The target was an ABM domain-containing protein from bacteria.

Target sequence: MYGLIGKMTATPGQRGALTAILLENLGTMPGCLSYIVSHDPADDDAVWVTEVWTDEAAHRASLQVPEVKAAIRQAMQLMATFADATVTTPVGGIGFR

Starting binder sequence: SKELKFTFDGEDYTIEVRKKDENTAELILRDEDGHALPQMIIRKDPKGYSQLRNLADIFPDDNGESSDDIFKQLKDLVNQ

Predicted structure:
């Protein structure tokens, strides 16, 4: 399994719109086992994303899906910072697969 | 040059790379009109290079550049 834990910052007032874009079309990403979007309670502009994928190749391929590319392009218009993501190796848990 | 040009989802973009300090660089995404979009601070260490890899994986375009080539170009610009 291939994991990502990241934080990004929306432009002021746009965290809700950014969140909606990130949640769009999640059910259609092949190889995505979990995709959780969270608001940071200490920073009104910050969003956390926790991802689990079957493998790194599935994650890389998802970034080239037309609907995902369109969502990324729209998200970039609402972001102040790129996602600062940490790669992990998920070893187990509940709520995915 | 301290920039990398690419096409993403049918639009032209530039990543401008600036020195921030001895151990970090600033990457600024710009649209076709030069408007500054999201930025990223990159450390010149394995964690920072992992962030460049993640970024390069987003932006391989239909012009035939691989994410590996984009990563190498970004890393070279960061280390100038």
């Amino acid at each position: 399994m291939y994991g990502l834990i990241g934080k990004m910052t929306a432009t002021p007032g746009q965290r809700g719109a950014l969140t909606a874009i990130l949640l769009e079309n999640l059910g259609t990403m092949p190889g995505c086992l979990s995709y959780i979007v969270s608001h940071d309670p200490a920073d009104d502009d910050a969003v956390w994303v926790t991802e689990v994928w079957t493998d790194e190749a599935a994650h890389r391929a998802s970034l080239q899906v037309p609907e995902v590319k369109a969502a990324i392009r729209q998200a970039m218009q609402l972001m102040a910072t790129f996602a600062d993501a940490t790669v992990t190796t998920p070893v187990g848990g509940i709520g995915f697969r | 040059s301290k920039e990398l040009k690419f096409t993403f989802d049918g639009e032209d973009y530039t990543i401008e790379v600036r020195k921030k300090d001895e151990n970090t660089a600033e990457l600024i995404l710009r649209d076709e009109d030069g408007h500054a979009l999201p930025q990223m601070i990159i450390r010149k260490d394995p964690k920072g290079y992992s962030q460049l890899r993640n970024l390069a994986d987003i932006f391989p375009d239909d012009n035939g550049e691989s994410s590996d080539d984009i990563f190498k170009q970004l890393k070279d610009l960061v280390n100038q």

However plausible they seem, the structures and binding effects described here were computed, not measured.

## Variant 1: position 8

The first mutation was F to W at position 8, in the binder's first strand, where F8 lay against target K69, I72, R73 and M76. The result was a predicted gain over the starting design, and this variant became the baseline.

W8 met the same target residues, and binder E11 picked up a salt bridge to target R73. The larger ring probably covered more of the nonpolar patch formed by target I72, M76 and the hydrocarbon stems of the two basic side chains.

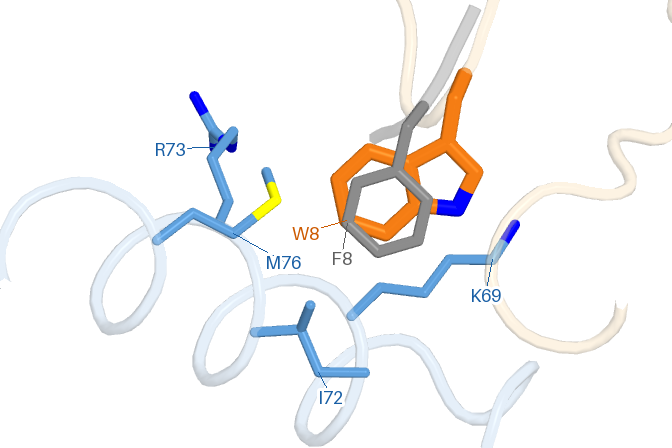
F to W at position 8, with the old side chain in gray, the new one in orange, and target K69, I72, R73 and M76 in blue. Only one of the repeated predictions is pictured each time, with dashes for its possible hydrogen bonds; the text follows the consensus of the predictions, so the two can differ.

## Variant 2: positions 9 and 59

This variant paired D to L at position 9 with F to W at position 59. The binder's loop residue D9 had touched target K69 and formed a salt bridge with R73, while F59, in the first helix, rested on target M76 and F82. A large predicted loss followed, and neither mutation was kept.

The variant could not be placed reliably on the target, so its contacts offered no explanation. Removing the charge partner of target R73 or crowding the pocket with tryptophan could each have been responsible.

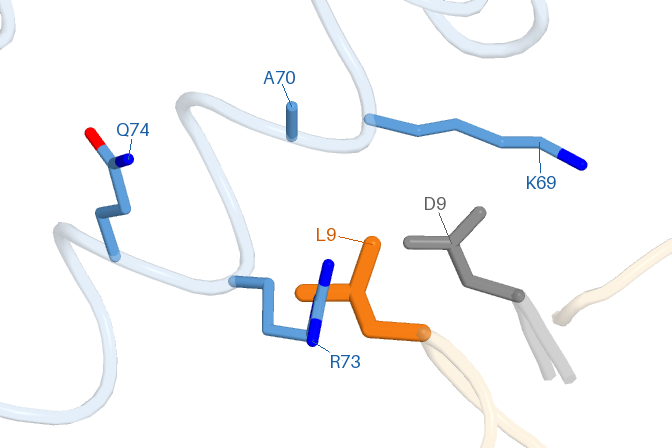
D to L at position 9, overlaid on the earlier design's pose, with target K69, A70, R73 and Q74.

## Variant 3: positions 54 and 60

The mutations were N to Q at position 54, in the first helix, and P to A at position 60, in the following loop. N54 had only grazed target Y2, A85 and V87, and P60 had leaned on target Q64. Together they gave a large predicted gain, and both entered the baseline.

Q54 reached target A85 and hydrogen-bonded to its backbone, while the backbone of A60 bonded to target Q64. Glutamine's extra reach may have helped, as may replacing proline, which restricts the backbone and lacks an amide hydrogen. Neither mutation was tested alone.

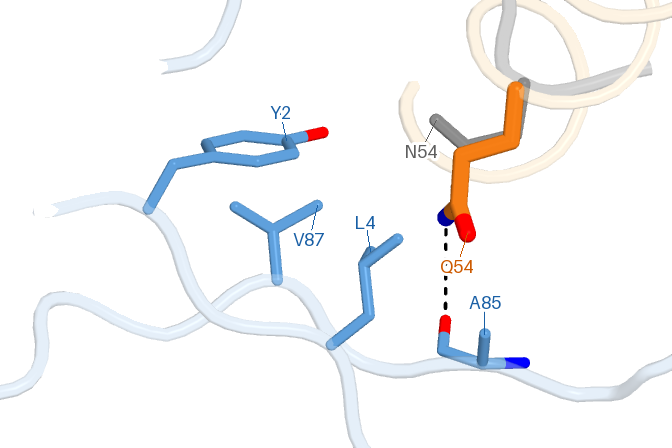
N to Q at position 54, with target Y2, L4, A85 and V87.

## Variant 4: position 50

S to Q at position 50 lengthened a first-helix residue that had brushed target V87. Predicted binding was essentially unchanged, so the baseline kept S50.

Q50 settled against target V87 and hydrogen-bonded to its backbone, while binder Q54 switched its hydrogen bond from target A85 to Y2. The rearranged polar contacts were apparently worth about as much as the old ones.

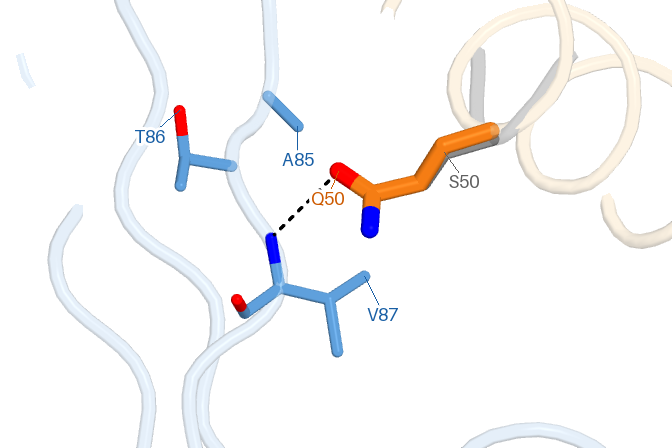
S to Q at position 50, with target A85, T86 and V87.

## Variant 5: position 75

In the second helix, K to F at position 75 replaced a lysine that had no lasting contact with the target. There was no clear predicted gain or loss, and the mutation was dropped. F75 did not engage the target either, which probably left its ring nothing to contribute.

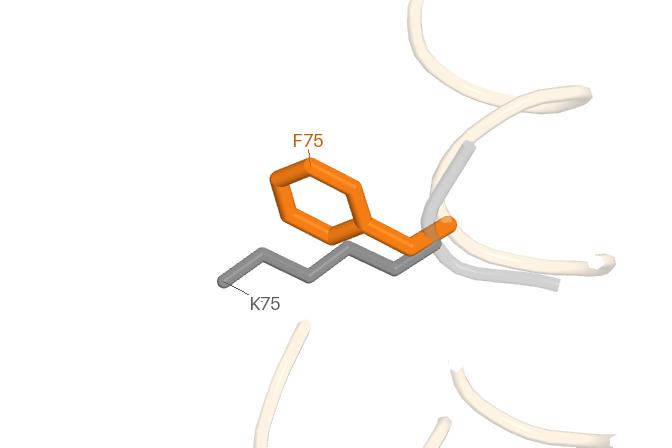
K to F at position 75, with no target residue near enough to show.

## Variant 6: positions 55, 59 and 61

This variant combined L to F at position 55, F to Q at position 59 and D to N at position 61. In the binder's first helix, L55 had touched target F82, and F59 both M76 and F82. Loop residue D61 had formed a salt bridge with target K69. The predicted loss was large, and the baseline stood.

F55 still met target F82, but Q59 and N61 disengaged, and binder Q39 lost its backbone bond to target A80. Binder D62 took over the bridge to target K69, which made removal of the ring at position 59 a likely contributor, though it was not isolated.

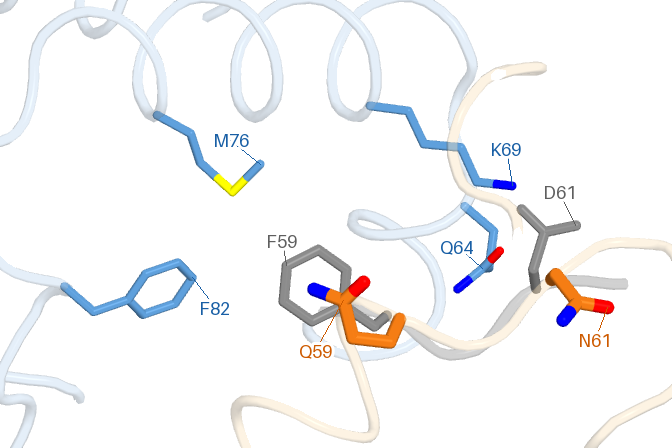
D to N at position 61 and F to Q at position 59, with target Q64, K69, M76 and F82.

## Variant 7: positions 2, 39 and 40

The mutations were K to N at position 2, Q to S at position 39 and M to I at position 40. Binder K2 sat in a loop outside the interface. In the fourth strand, Q39 had paired backbone to backbone with target A80 and F82, and M40 had lain against target F82. This set produced a predicted gain and was carried forward whole.

S39 and I40 kept the same partners and N2 found none, so the contacts did not explain the gain. Isoleucine favors strand geometry and might have steadied the pairing, but its share was unknown.

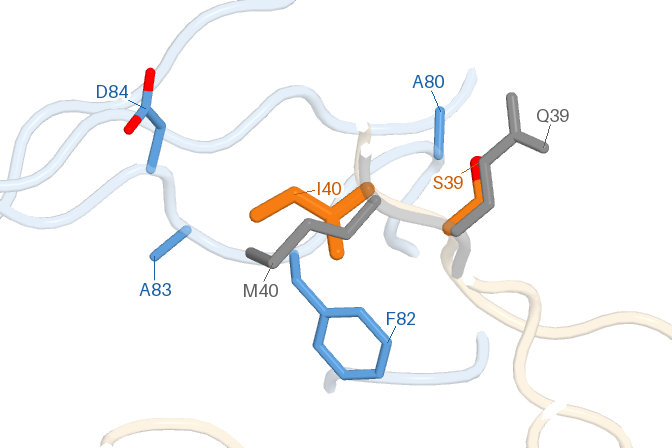
Q to S at position 39 and M to I at position 40, with target A80, F82, A83 and D84.

## Variant 8: positions 21 and 62

D to S at position 21 came with D to P at position 62. Binder D21, in the second strand, had no regular target partner, and loop residue D62 skimmed target Q64. The prediction stayed level with the baseline, and neither mutation was adopted.

S21 remained uninvolved, and P62 made only glancing contact with target Q64 and K69. Neither aspartate appeared to be doing much for the interface.

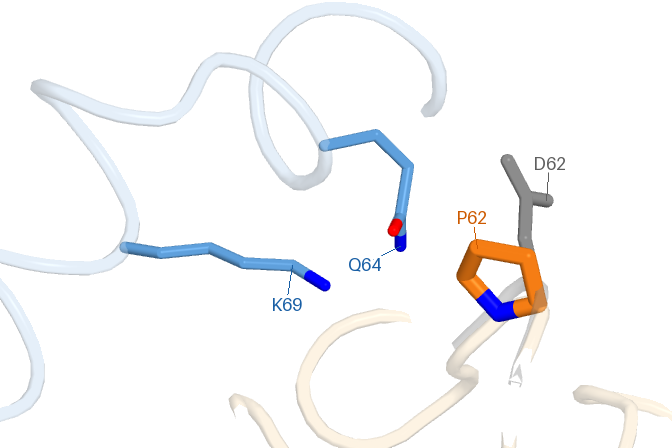
D to P at position 62, with target Q64 and K69.

## Variant 9: positions 38 and 60

This variant joined P to F at position 38 with A to H at position 60. In the binder's fourth strand, P38 had nestled among target M76, M79, T81 and F82, while the backbone of A60 bonded to target Q64. The pair was set aside after a large predicted loss.

H60 kept the backbone bond and also lay against target Q64. F38 reached only target M76 and F82. Binder L29 lost both of these partners and F59 lost F82, although binder Y13 gained M76 and I58 gained F82. The bulky ring may have wedged apart a closely fitted cluster, but a cost from histidine could not be excluded.

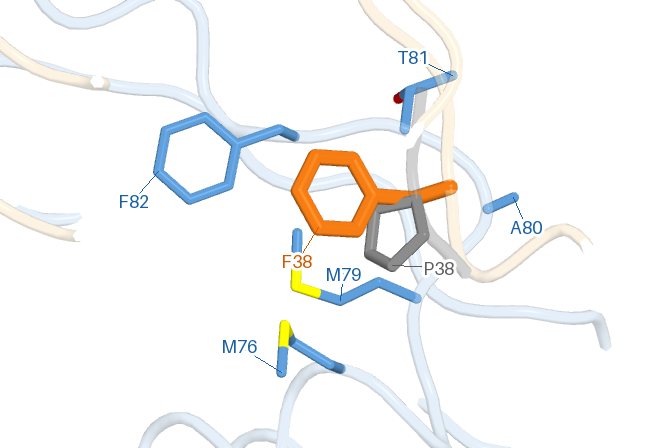
P to F at position 38, with target M76, M79, A80, T81 and F82.

## Variant 10: positions 9, 13 and 38

The mutations were D to E at position 9, Y to S at position 13 and P to D at position 38. D9 had touched target K69 and held R73 through a salt bridge and a backbone hydrogen bond. Y13, in the binder's second strand, also bonded to target R73, and P38 sat against target M76, M79, T81 and F82. A large predicted loss left the baseline in place.

E9 stayed against target K69 and R73 without either bond, and S13 lost contact. D38 bonded to the backbone of target T81 and touched F82, but no longer met M76 or M79. Binder W8, L29 and S39 lost their links to target K69, M76 and A80, respectively. A charge beside the nonpolar patch and a looser hold on target R73 were both plausible causes.

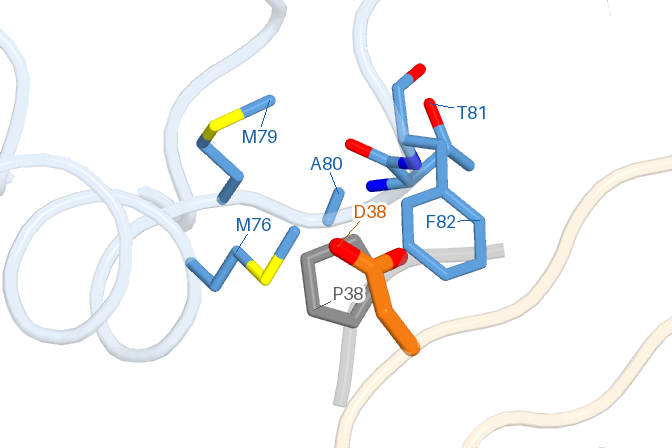
P to D at position 38, with target M76, M79, A80, T81 and F82.

## Variant 11: positions 18 and 63

R to V at position 18, in the second strand, and N to D at position 63, in a loop, altered residues that did not consistently reach the target. Predicted binding hardly moved, and both were left out. The new residues also stayed clear of the interface, while binder I58 lost contact with target L63 at no evident cost.

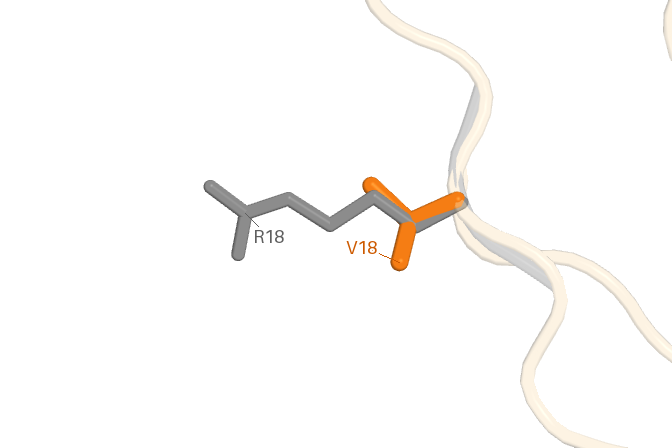
R to V at position 18, with no target residue close enough to draw.

## Variant 12: position 52

L to I at position 52 shifted the branch point of a first-helix side chain that lacked a stable target contact. The mutation was neutral in the prediction and was not retained. I52 likewise found no partner, and the helix seemed to tolerate either isomer.

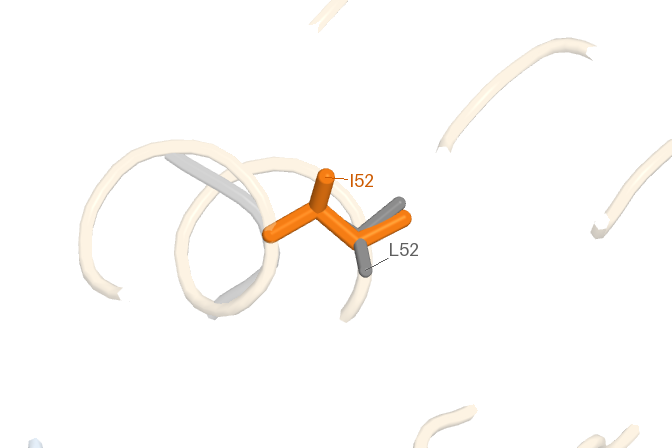
L to I at position 52, with no target residue within drawing range.

## Variant 13: positions 57, 58 and 61

This variant carried D to I at position 57, I to M at position 58 and D to Q at position 61. In the first helix, D57 had formed a salt bridge with target R60 while lying near the like-charged E56, and binder I58 had touched target L63 and I72. D61 had paired with target K69. The outcome was a large predicted loss, and none was kept.

I57 touched target R60 without a bridge, M58 only grazed target L63 and I72, and Q61 hydrogen-bonded to target Q64. Binder D62 again took up target K69. Target M76 traded binder L29 and P38 for Y13 and L37, and P38 also left target T81. The lost charge pairing and a poorer fit at position 58 may have shifted the binder across the nonpolar patch.

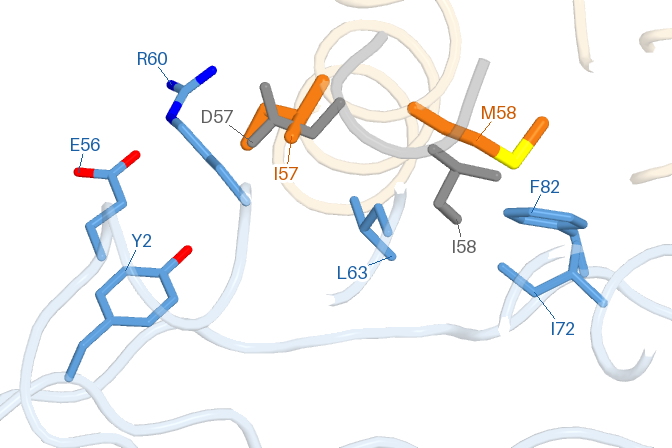
D to I at position 57 and I to M at position 58, with target Y2, E56, R60, L63, I72 and F82.

## Variant 14: positions 42 and 62

I to V at position 42 accompanied D to P at position 62. Binder I42, in the fourth strand, was not part of the interface, and D62 lightly touched target Q64. Neither a predicted gain nor a loss emerged, so the baseline held.

V42 gained no partner, and P62 again skimmed target Q64 and K69, supporting the view that position 62 was peripheral.

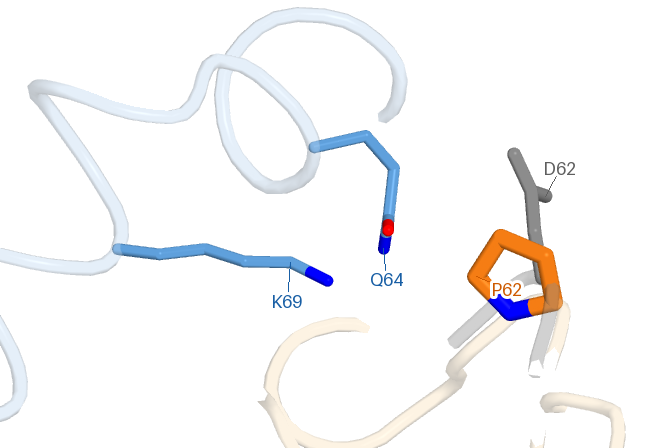
D to P at position 62, beside target Q64 and K69.

## Variant 15: position 32

E to K at position 32 reversed the charge of a loop residue with no persistent target contact. The variant was predicted to bind about as well as the baseline and was not taken forward.

K32 stayed unengaged, probably explaining why its charge mattered little. Elsewhere, binder Y13 gained contact with target M76, and binder I58 lost target L63.

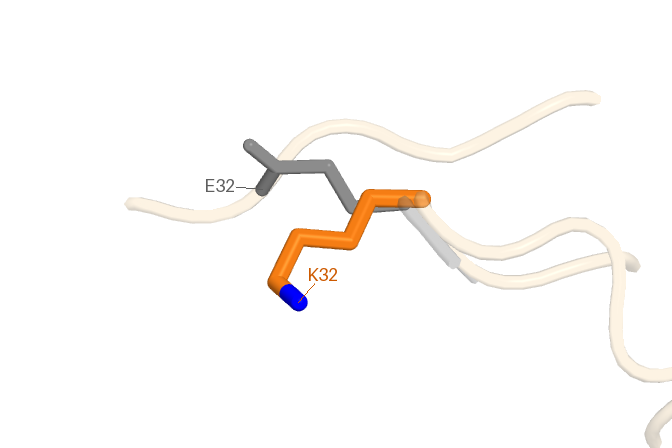
E to K at position 32, with no target residue near enough to appear.

## Variant 16: positions 13, 54 and 57

The mutations were Y to Q at position 13, Q to E at position 54 and D to W at position 57. Y13 had hydrogen-bonded to target R73, Q54 by now only brushed target L4 and V87, and D57 bridged to target R60 near E56. The combination brought a predicted loss and was discarded.

Q13 kept just a faint contact with target R73. E54 bonded to target Y2 and H59 and touched L4, while W57 spread over target Y2, E56, H59 and R60 and made a backbone bond to Q64. Binder W8 and E11 added contacts with target R73. These additions apparently failed to repay the lost bonds or the cost of shielding a glutamate from water.

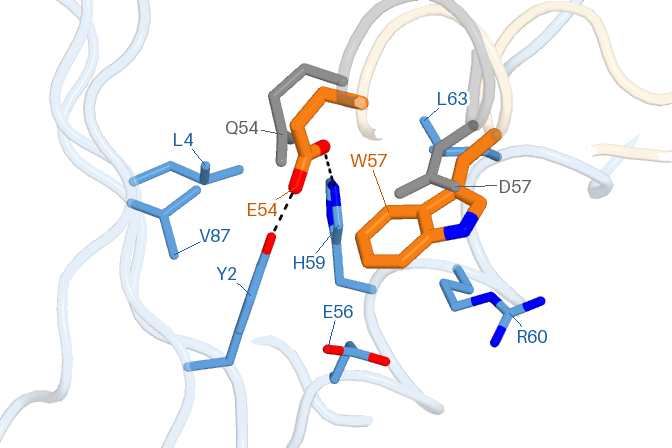
D to W at position 57 and Q to E at position 54, with target Y2, L4, E56, H59, R60, L63 and V87.

## The resulting design

Variant 7 was the best design overall, with a large predicted gain over the start and a confidently modelled interface. It differed from the starting binder at N2, W8, S39, I40, Q54 and A60.

Final binder sequence: SNELKFTWDGEDYTIEVRKKDENTAELILRDEDGHALPSIIIRKDPKGYSQLRQLADIFADDNGESSDDIFKQLKDLVNQ

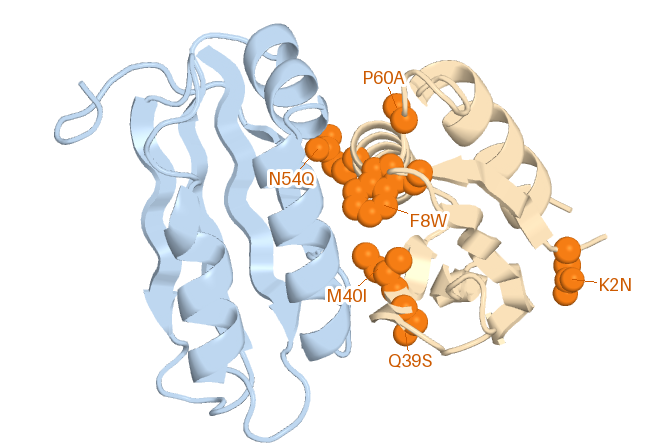
The final complex, with the target in pale blue, the binder in pale orange and the side chains changed from the start as orange spheres.

## What the predictions favored

The predictions favored a closely fitted nonpolar cluster over target I72, M76 and F82. The binder supplied a large aromatic at W8, the only mutation to give a predicted gain alone, along with compact P38, aromatic F59 and aliphatic L29, I40, L55 and I58. Binder position 39 paired with target A80 and F82 through its backbone, so a small serine sufficed.

Around this cluster, the favored design placed aspartates at positions 9, 57 and 61, opposite target R73, R60 and K69. Binder Y13 hydrogen-bonded to target R73, binder K47 to target T86, and binder Q51 to target D84 and A85. Binder Q54 and A60 were favored as a pair, although only the A60 backbone bond to target Q64 persisted.

The predictions argued against bulky or charged residues at position 38, against larger or polar ones at 59, and against replacing those three aspartates, though each warning rested on combined mutations. Changes confined to positions outside the interface made little difference, and extra contacts at its edge were no substitute for preserving the nonpolar fit and its surrounding charge pairs.